# Side-chain changes in a nanobody against ThiS

The target is the thiamine biosynthesis protein ThiS from Aliidiomarina minuta.

Target sequence: MIAQLVLFIIRRFPVQIIFNQQRLEISTGLSISALLEQQNIPIQGVAVAVNNEVIPRSLWQEVGIQEQDQVAVFQAVAGG

Starting nanobody, numbered sequentially along the chain: EVQLLESGGGLVQAGDSLRLSCAASGRTSSIYTMGWFRQAPGKEREFVAAISWSDGSTYYADSVKGRFTISRDNAKNTVYLQMNSLKPEDTAIYYCAAVVYGLRSLSVFERAAKYWGQGTQVTVSS

Structure prediction before any mutation:
């Protein structure tokens, strides 16, 4: 009973974000890693920024995307 | 960018209270979590307390629960650490830290914090 109620509570409204300048609806708190997987984005040579802050790859599973976040995915350029 | 400036440290006796402040400036609208860490001589830096910018939820290390209170003033972009019943073991440099994106767990707060203050010394004599 309590476990089922908790599951209903955590099924929250989807959140709206800007993903590469397009509106996208996702589950609240979805990780960067899961978002890239859902969008079928190969991760090799890719950098991710949330609200203009580049997120280290080691944190992609730990950063949860929030309502109205601007997420940019772009190719990291070798040599600078 | 975000700049953090701590204040309020000093020398006190065991049992005394101190209040630390951490003022944030710059792109403060990007802050999701702020908190405090401390490092005693010869020891690893350790988590003390954190507060969520969005809903005001607070979190404390077990060693300070019931004695320390973290609070915020969003209008001033400032976080406070009220430290009561201070012990010599609380002697450390206290650092303010800020995370500028959502975290799924506070266990990574130290690794995820991009902005850090220079620290303020708290010394508690017995």
């Amino acid at each position: 009973m309590i476990a089922q109620l908790v599951l209903f509570i955590i099924r929250r409204f989807p959140v709206q974000i800007i993903f590469n300048q397009q509106r996208l609806e996702i589950s609240t708190g979805l990780s960067i890693s899961a978002l890239l997987e859902q969008q079928n984005i190969p991760i090799q040579g890719v950098a991710v920024a949330v609200n203009n802050e580049v997120i280290p790859r080691s944190l992609w599973q730990e950063v949860g995307i929030q309502e109205q976040d601007q997420v940019a995915v772009f190719q990291a350029v070798a040599g600078g | 960018e975000v700049q953090l400036l701590e204040s309020g440290g000093g020398l006190v006796q065991a049992g005394d209270s101190l209040r630390l402040s951490c003022a944030a400036s710059g792109r403060t609208s990007s802050i999701y979590t702020m908190g405090w860490f401390r490092q005693a001589p010869g020891k690893e830096r350790e988590f003390v307390a954190a507060i969520s910018w969005s809903d005001g939820s607070t979190y404390y290390a077990d060693s300070v629960k019931g004695r320390f209170t973290i609070s915020r003033d969003n209008a001033k972009n400032t976080v406070y650490l009220q430290m009561n019943s201070l012990k010599p073991e609380d002697t450390a440099i206290y650092y303010c830290a800020a995370v500028v994106y959502g975290l799924r767990s506070l266990s990574v707060f130290e690794r995820a914090a991009k902005y850090w203050g220079q620290g303020t010394q708290v010394t508690v004599s017995s």

All structures and binding effects described here are computed predictions, and none has been measured.

## 1. G102R+L103F+S105D

When G102R+L103F+S105D is put into the starting binder, predicted affinity falls sharply. In the binder's CDR3 loop, G102 originally makes a backbone-to-backbone hydrogen bond with target G64, while L103 and S105 only graze the surface near target E62. The variant cannot be placed reliably on the target. An aspartate near that glutamate may be unfavorable, but the three changes cannot be judged separately.

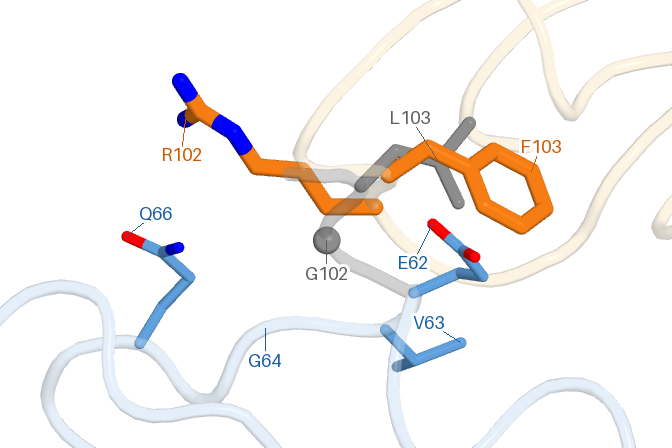
G102R and L103F near target E62, G64 and Q66, with old side chains in gray, new ones in orange and target residues in blue. In every panel, a dashed line is a polar contact in that particular model; a bond that most other predictions lack is treated as absent in the text.

## 2. V108L

The V108L variant is expected to bind far less avidly than the current lead, still the starting design. Binder V108, in CDR3, rests against target E62, but with leucine no dependable binding arrangement emerges. Leucine adds just one carbon, and the original contact does not explain so large a loss.

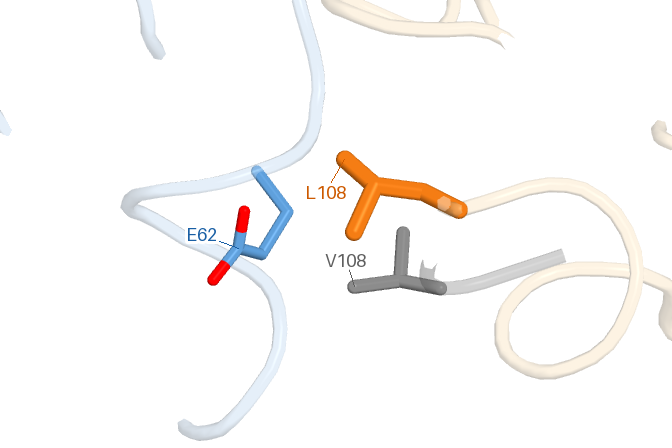
V108L beside target E62.

## 3. V100F+G102Y+E110D

The binder carrying V100F+G102Y+E110D is predicted to outperform the current lead in binding, and takes its place. Binder Y102 keeps the backbone bond to target G64 and adds packing against G64 and Q66, offering a broad ring where glycine has no side chain. Binder position 100 trades packing on target E53 for a backbone hydrogen bond to target N51, while position 110 has no lasting contact before or after.

The new contacts plausibly outweigh two losses: the bond from binder R104 to target G29, and the salt bridge from binder K114 to target E53.

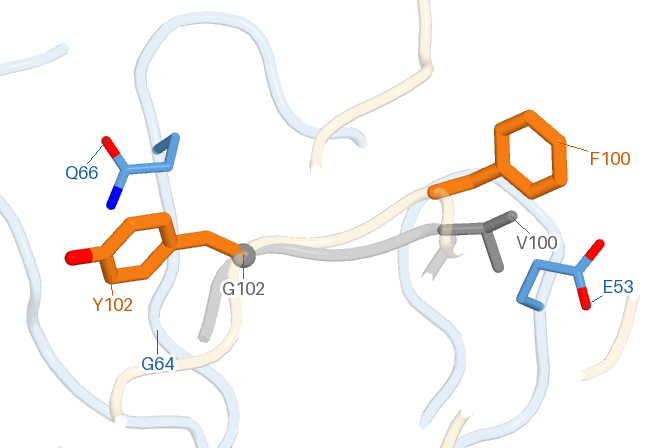
G102Y and V100F with target E53, G64 and Q66.

## 4. Y32N+Y102E+R104G+R111L

With Y32N+Y102E+R104G+R111L in the binder, computed affinity drops steeply, and the complex is no longer well defined. In the current lead, Y32 of CDR1 hydrogen-bonds to target D69 and joins Y102 against target Q66. Binder R104 lies along target S31 and E62 to G64, whereas R111 is peripheral. Removing three large contacting side chains together probably costs too much of the interface.

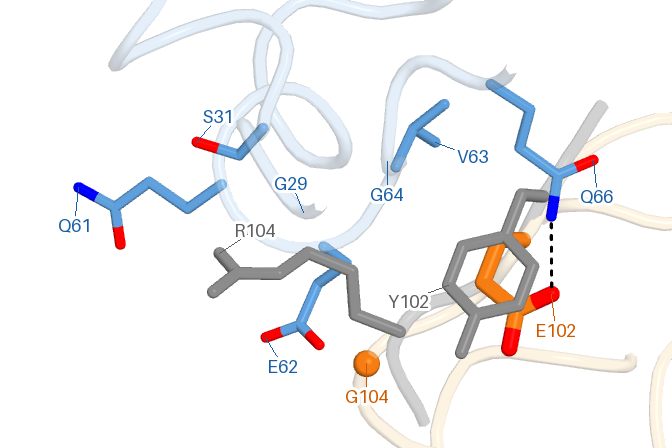
Y102E and R104G with target S31, Q61 to G64, and Q66.

## 5. S52R

The S52R variant is predicted to bind more avidly than the current lead, and is carried forward. Binder position 52 lies in CDR2, where neither serine nor arginine makes a persistent target contact. An effect on loop shape or overall charge is conceivable, but the contacts leave the gain unexplained.

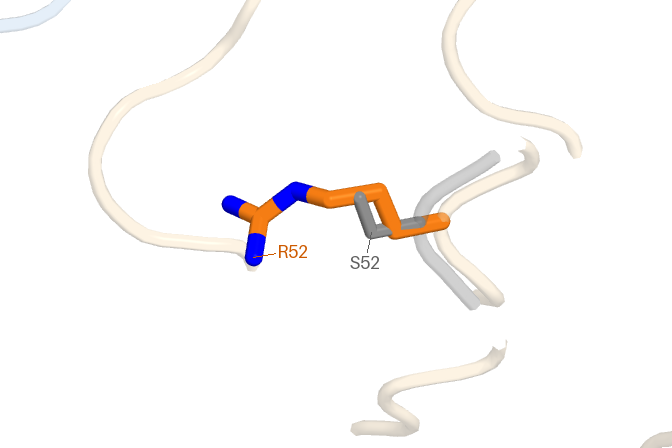
S52R, with no target residue close enough to be drawn.

## 6. V108L

The binder carrying V108L, now on the updated background, roughly matches the current lead in predicted binding, and the change is not kept. Leucine retains valine's contact with target E62 and also reaches target L59. Binder R111 loses its own packing on L59, while R104 regains its bond to target G29, so gains and losses may cancel. The contrast with variant 2 suggests that tolerance for leucine depends on the rest of the binder.

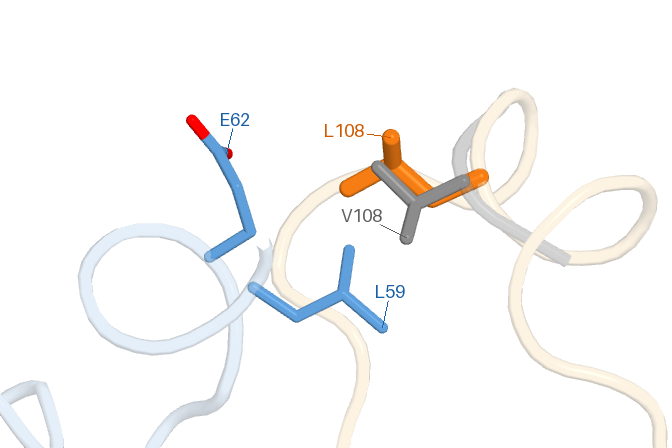
V108L with target L59 and E62.

## 7. F100L

When F100L is introduced, predicted affinity falls. Leucine still lies against target E53, but the backbone hydrogen bond to target N51 disappears, and neighboring binder Y101 loses touch with target V50. The salt bridge from binder K114 to target E53 returns without making up the difference. Because the lost bond involves the binder's main chain, the ring probably acts indirectly, by positioning the loop.

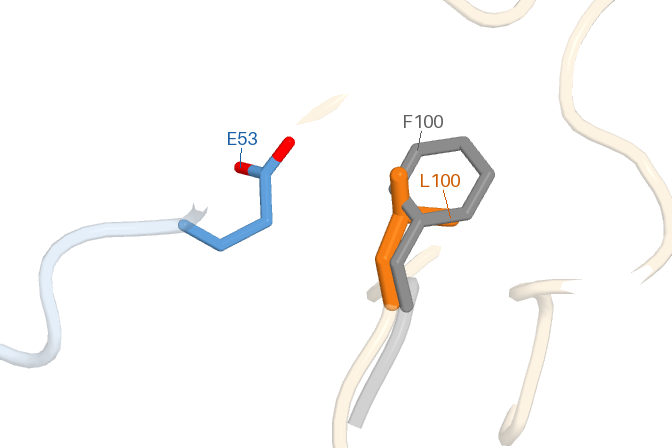
F100L beside target E53.

## 8. F100V+Y102R+K114L

The F100V+Y102R+K114L variant is expected to bind much less avidly than the current lead. Binder R102 keeps the backbone bond to target G64 and adds a hydrogen bond to Q66, but no longer packs against G64. Binder V100 lacks the bond to target N51, and L114 only brushes target E53. Binder Y32 also loses its bond to target D69, and Y101 its contact with target V50. The new polar contact seems poor compensation for this wider loosening.

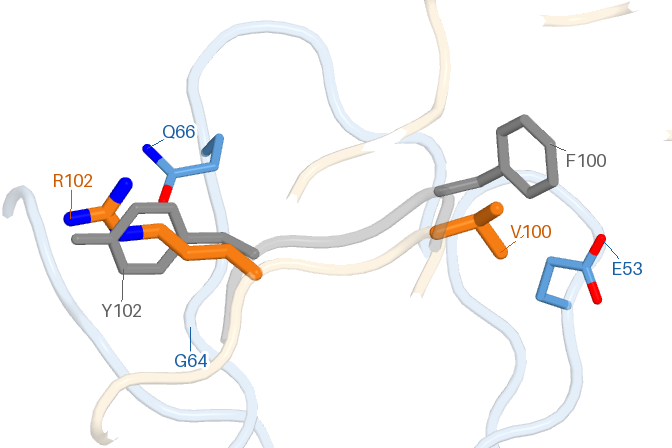
Y102R and F100V with target E53, G64 and Q66.

## 9. Y101D+L103P+A112P

The binder carrying Y101D+L103P+A112P falls far short of the current lead in modelled binding and finds no convincing position on the target. Binder Y101 ordinarily covers target V50, E53, I55 and V63, whereas L103 and A112 make only glancing contact. Aspartate would bring negative charge to a largely hydrophobic patch bordered by a glutamate, and the two prolines may also distort CDR3.

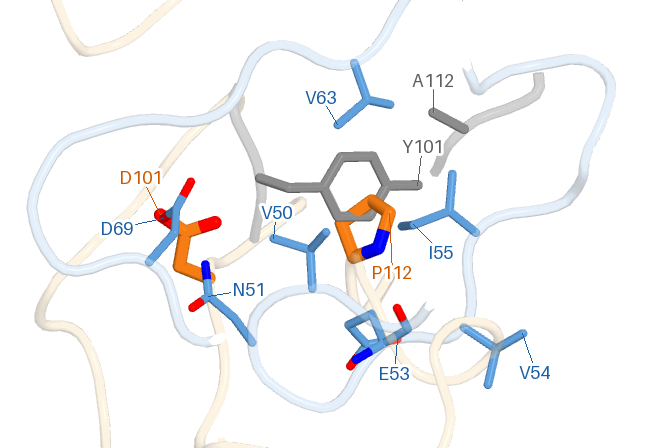
Y101D and A112P, laid onto the earlier design's pose, near target V50, E53, I55 and V63.

## 10. Y32N+F100D+R104Y

Putting Y32N+F100D+R104Y into the binder greatly lowers predicted affinity and leaves the bound arrangement uncertain. Asparagine is probably too short to reproduce the contacts of binder Y32 with target Q66 and D69, and binder D100 would place an acid beside target E53. The effect of replacing binder R104, which lies along target S31 and E62, cannot be separated from these.

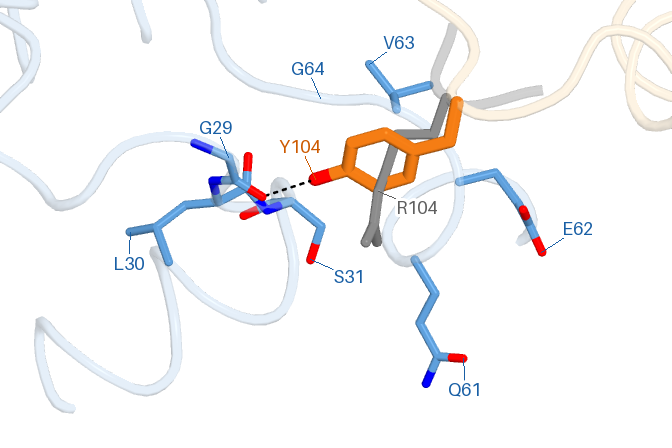
R104Y near target G29 to S31 and Q61 to G64.

## 11. F100Y+R104Y+K114L

The F100Y+R104Y+K114L variant is expected to bind about as well as the current lead, which stays unchanged. Binder Y100 preserves phenylalanine's contacts with target N51 and E53. Binder Y104 keeps arginine's packing and its backbone bond to target E62, but hydrogen-bonds to the target backbone at G29 and S31 instead of Q61. Binder position 114 remains disengaged. This tolerance suggests that the loss in variant 10 owes more to Y32N or F100D than to R104Y.

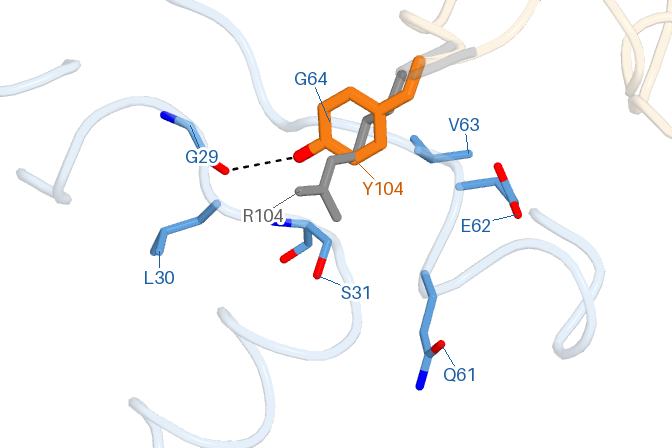
R104Y with target G29, S31, Q61 and E62.

## 12. Y101W

The binder carrying Y101W is predicted to bind less well than the current lead. Tryptophan retains all of tyrosine's packing partners, extends to target V54 and P56, and hydrogen-bonds to the target backbone at V50 and E53. These richer contacts do not account for the decline. The larger ring may fit only at some cost in strain.

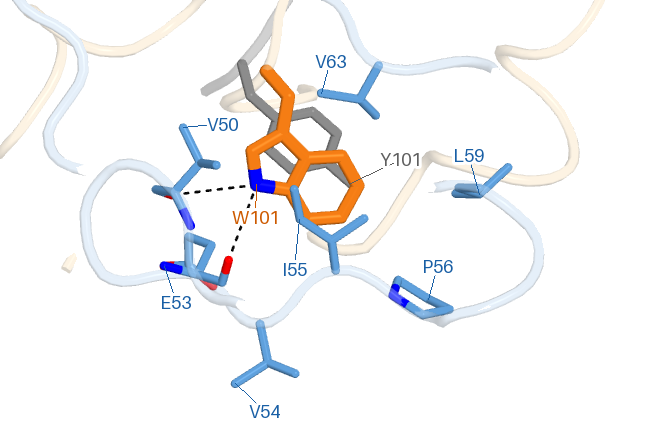
Y101W with target V50, E53 to P56, and V63.

## 13. R104D

When R104D goes into the binder, computed affinity holds about level, and the current lead keeps its arginine. Aspartate gives up the bond to target Q61 and the packing against target S31, V63 and G64, but still rests on target E62 and pairs with its backbone. Since even charge reversal is tolerated, the main chain appears to matter more here than the side chain.

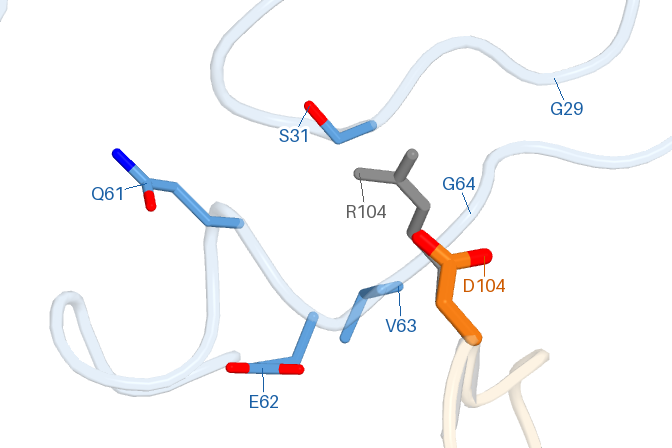
R104D with target S31 and Q61 to G64.

## 14. Y102S+R111W+K114V

The Y102S+R111W+K114V variant is predicted to bind far less avidly than the current lead, and yields no trustworthy complex. Serine removes the binder ring that covers target G64 and Q66, while tryptophan puts rigid bulk where binder R111 meets target L59. Either could be responsible. Binder K114 has no stable contact to lose.

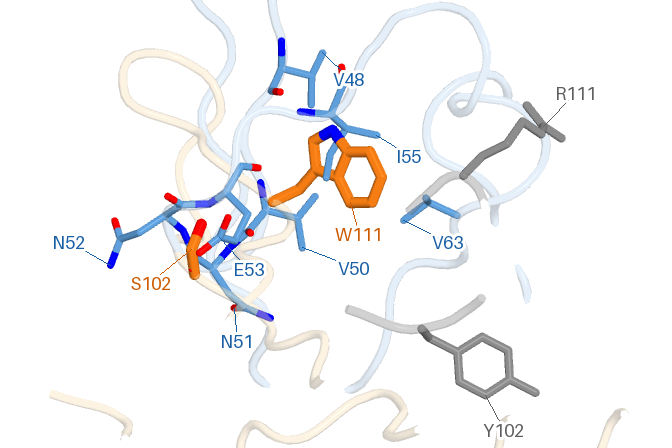
R111W and Y102S, laid onto the earlier design's pose, with target V50, E53, I55 and V63.

## 15. Y32K+Y101R+V108H+R111K

The binder carrying Y32K+Y101R+V108H+R111K trails the current lead by a wide margin in predicted binding, and its placement is unresolved. Charged side chains replace both the tyrosine that bonds to target D69 and the one covering target V50, I55 and V63. The binder residues touching target E62 and L59 change too. Burying arginine on the hydrophobic patch is one plausible cost among several.

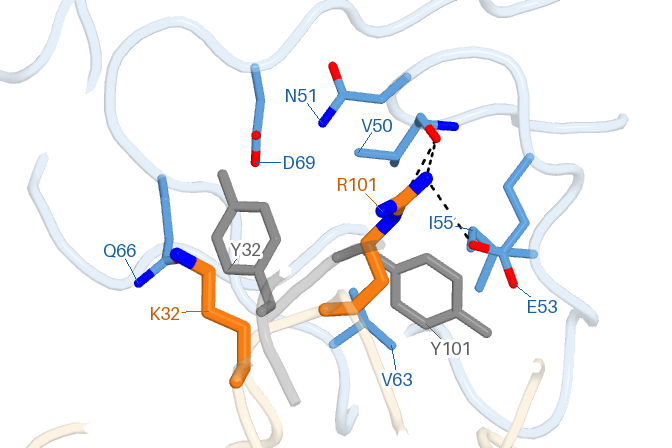
Y101R and Y32K with target V50, I55, V63, Q66 and D69.

## 16. Y32F+Y102E+S105L

With Y32F+Y102E+S105L in place, predicted affinity falls a long way. Binder F32 still meets target Q66 but lacks the hydroxyl needed to bond to D69. Binder E102 keeps the backbone bond to target G64 and contact with Q66, yet no longer covers G64. Binder L105, like serine, only skims target E62.

The disturbance seems to spread, as binder F100, Y101 and R111 lose their respective links to target N51, V50 and L59. New salt bridges from binder R111 and K114 to target E62 and E53 do not compensate.

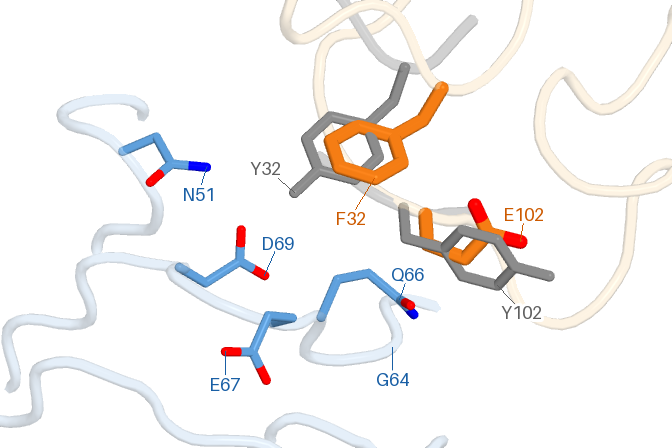
Y102E and Y32F with target N51, G64, Q66 and D69.

## 17. F100L+Y102V+R104N

The F100L+Y102V+R104N variant is expected to bind much less avidly than the current lead. Binder L100 again loses the bond to target N51, and Y101 its contact with target V50. Binder V102 and N104 keep their backbone bonds but pack only against target Q66 and E62 respectively, and binder Y32 slips off Q66. Given the milder loss from F100L alone and the tolerance at position 104, removing the ring at 102 probably adds to the damage.

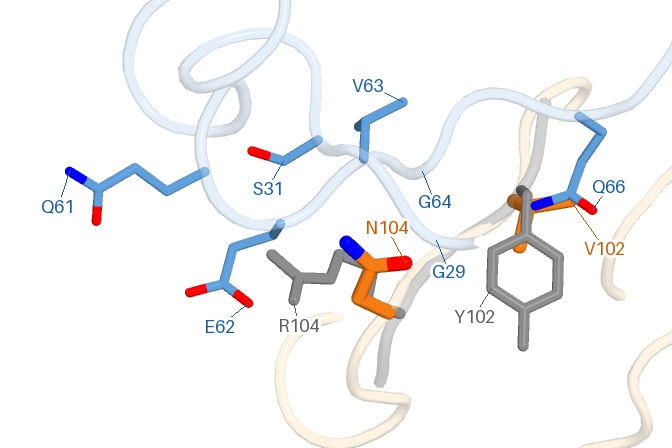
R104N and Y102V with target S31, E62, G64 and Q66.

## 18. Y32F+Y101K+L103I+Y115T

The binder carrying Y32F+Y101K+L103I+Y115T greatly underperforms the current lead in computed binding, with no reliable fit to the target. Binder L103 and Y115 have little or no contact beforehand. The likelier causes are loss of the hydroxyl that bonds to target D69 and a lysine facing hydrophobic target V50, I55 and V63, although neither is tested alone.

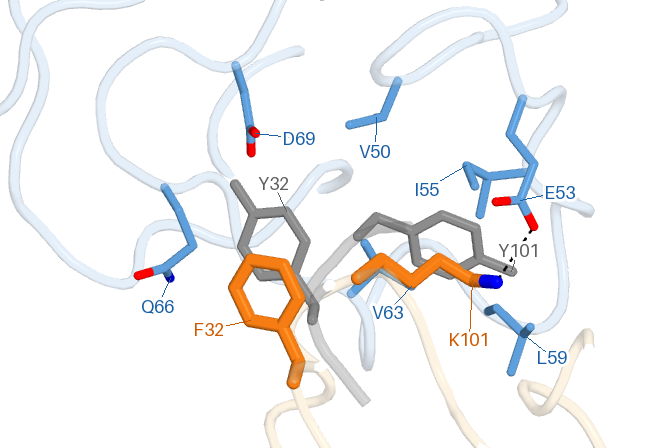
Y101K and Y32F with target V50, I55, V63, Q66 and D69.

## 19. W53L+S105A+V108L+R111F

When W53L+S105A+V108L+R111F is put into the binder, predicted affinity rises, and the variant becomes the current lead. Binder F111 keeps arginine's contact with target L59 and adds P56, while binder L108 spans target L59 and E62. Binder position 53, in CDR2, still makes no sustained contact, and position 105 remains marginal. Binder R104 recovers its bond to target G29 but stops packing against V63 and G64.

A small hydrophobic cluster around target L59 could explain the gain. V108L alone is neutral on this background, however, and none of the other changes is isolated.

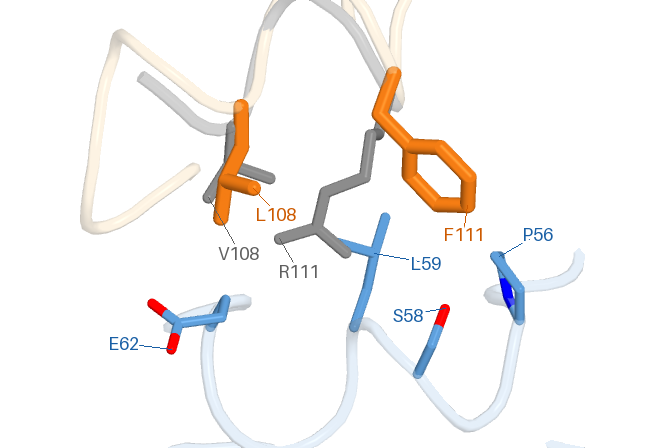
R111F and V108L with target P56, S58, L59 and E62.

## The resulting design and what ThiS favors

The best design overall carries S52R+W53L+V100F+G102Y+S105A+V108L+E110D+R111F. It is predicted to bind far better than the starting nanobody, and its interface is modelled with confidence.

Final sequence: EVQLLESGGGLVQAGDSLRLSCAASGRTSSIYTMGWFRQAPGKEREFVAAIRLSDGSTYYADSVKGRFTISRDNAKNTVYLQMNSLKPEDTAIYYCAAVFYYLRALSLFDFAAKYWGQGTQVTVSS

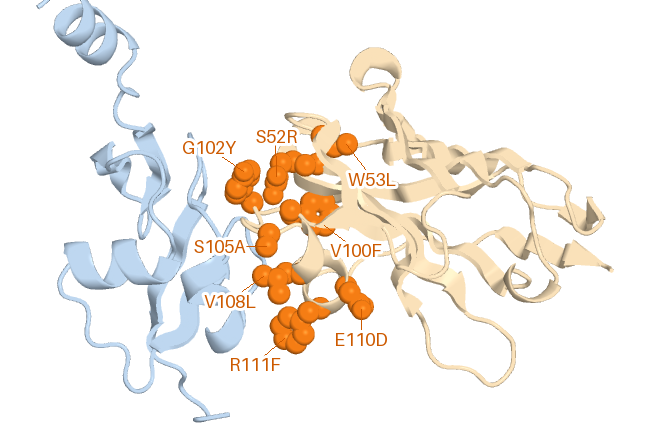
The whole final complex, with the target in pale blue, the binder in pale orange and side chains that differ from the start as orange spheres.

The predictions favor three consecutive aromatic residues in the binder's CDR3. Phenylalanine or tyrosine at 100 lies against target E53 and appears to support the backbone bond to N51. Tyrosine at 101 suits the hydrophobic patch of target V50, I55 and V63, and tyrosine at 102 covers target G64 and Q66. In CDR1, binder Y32 supplies a ring for target Q66 and a hydroxyl for D69. The evidence for positions 32 and 102 comes only from combined changes.

Binder position 104 accepts varied side chains while its backbone pairs with target E62. Leucine at 108 and phenylalanine at 111, around target L59 and P56, are favored as part of a group, and arginine at binder position 52 helps for reasons the contacts do not reveal.

The predictions argue against aliphatic residues at binder position 100, tryptophan at 101, and combinations that put charge into the aromatic stretch or remove the tyrosine at 32 or 102. They also disfavor giving up that aromatic packing and its accompanying hydrogen bonds in exchange for salt bridges to target E53 or E62.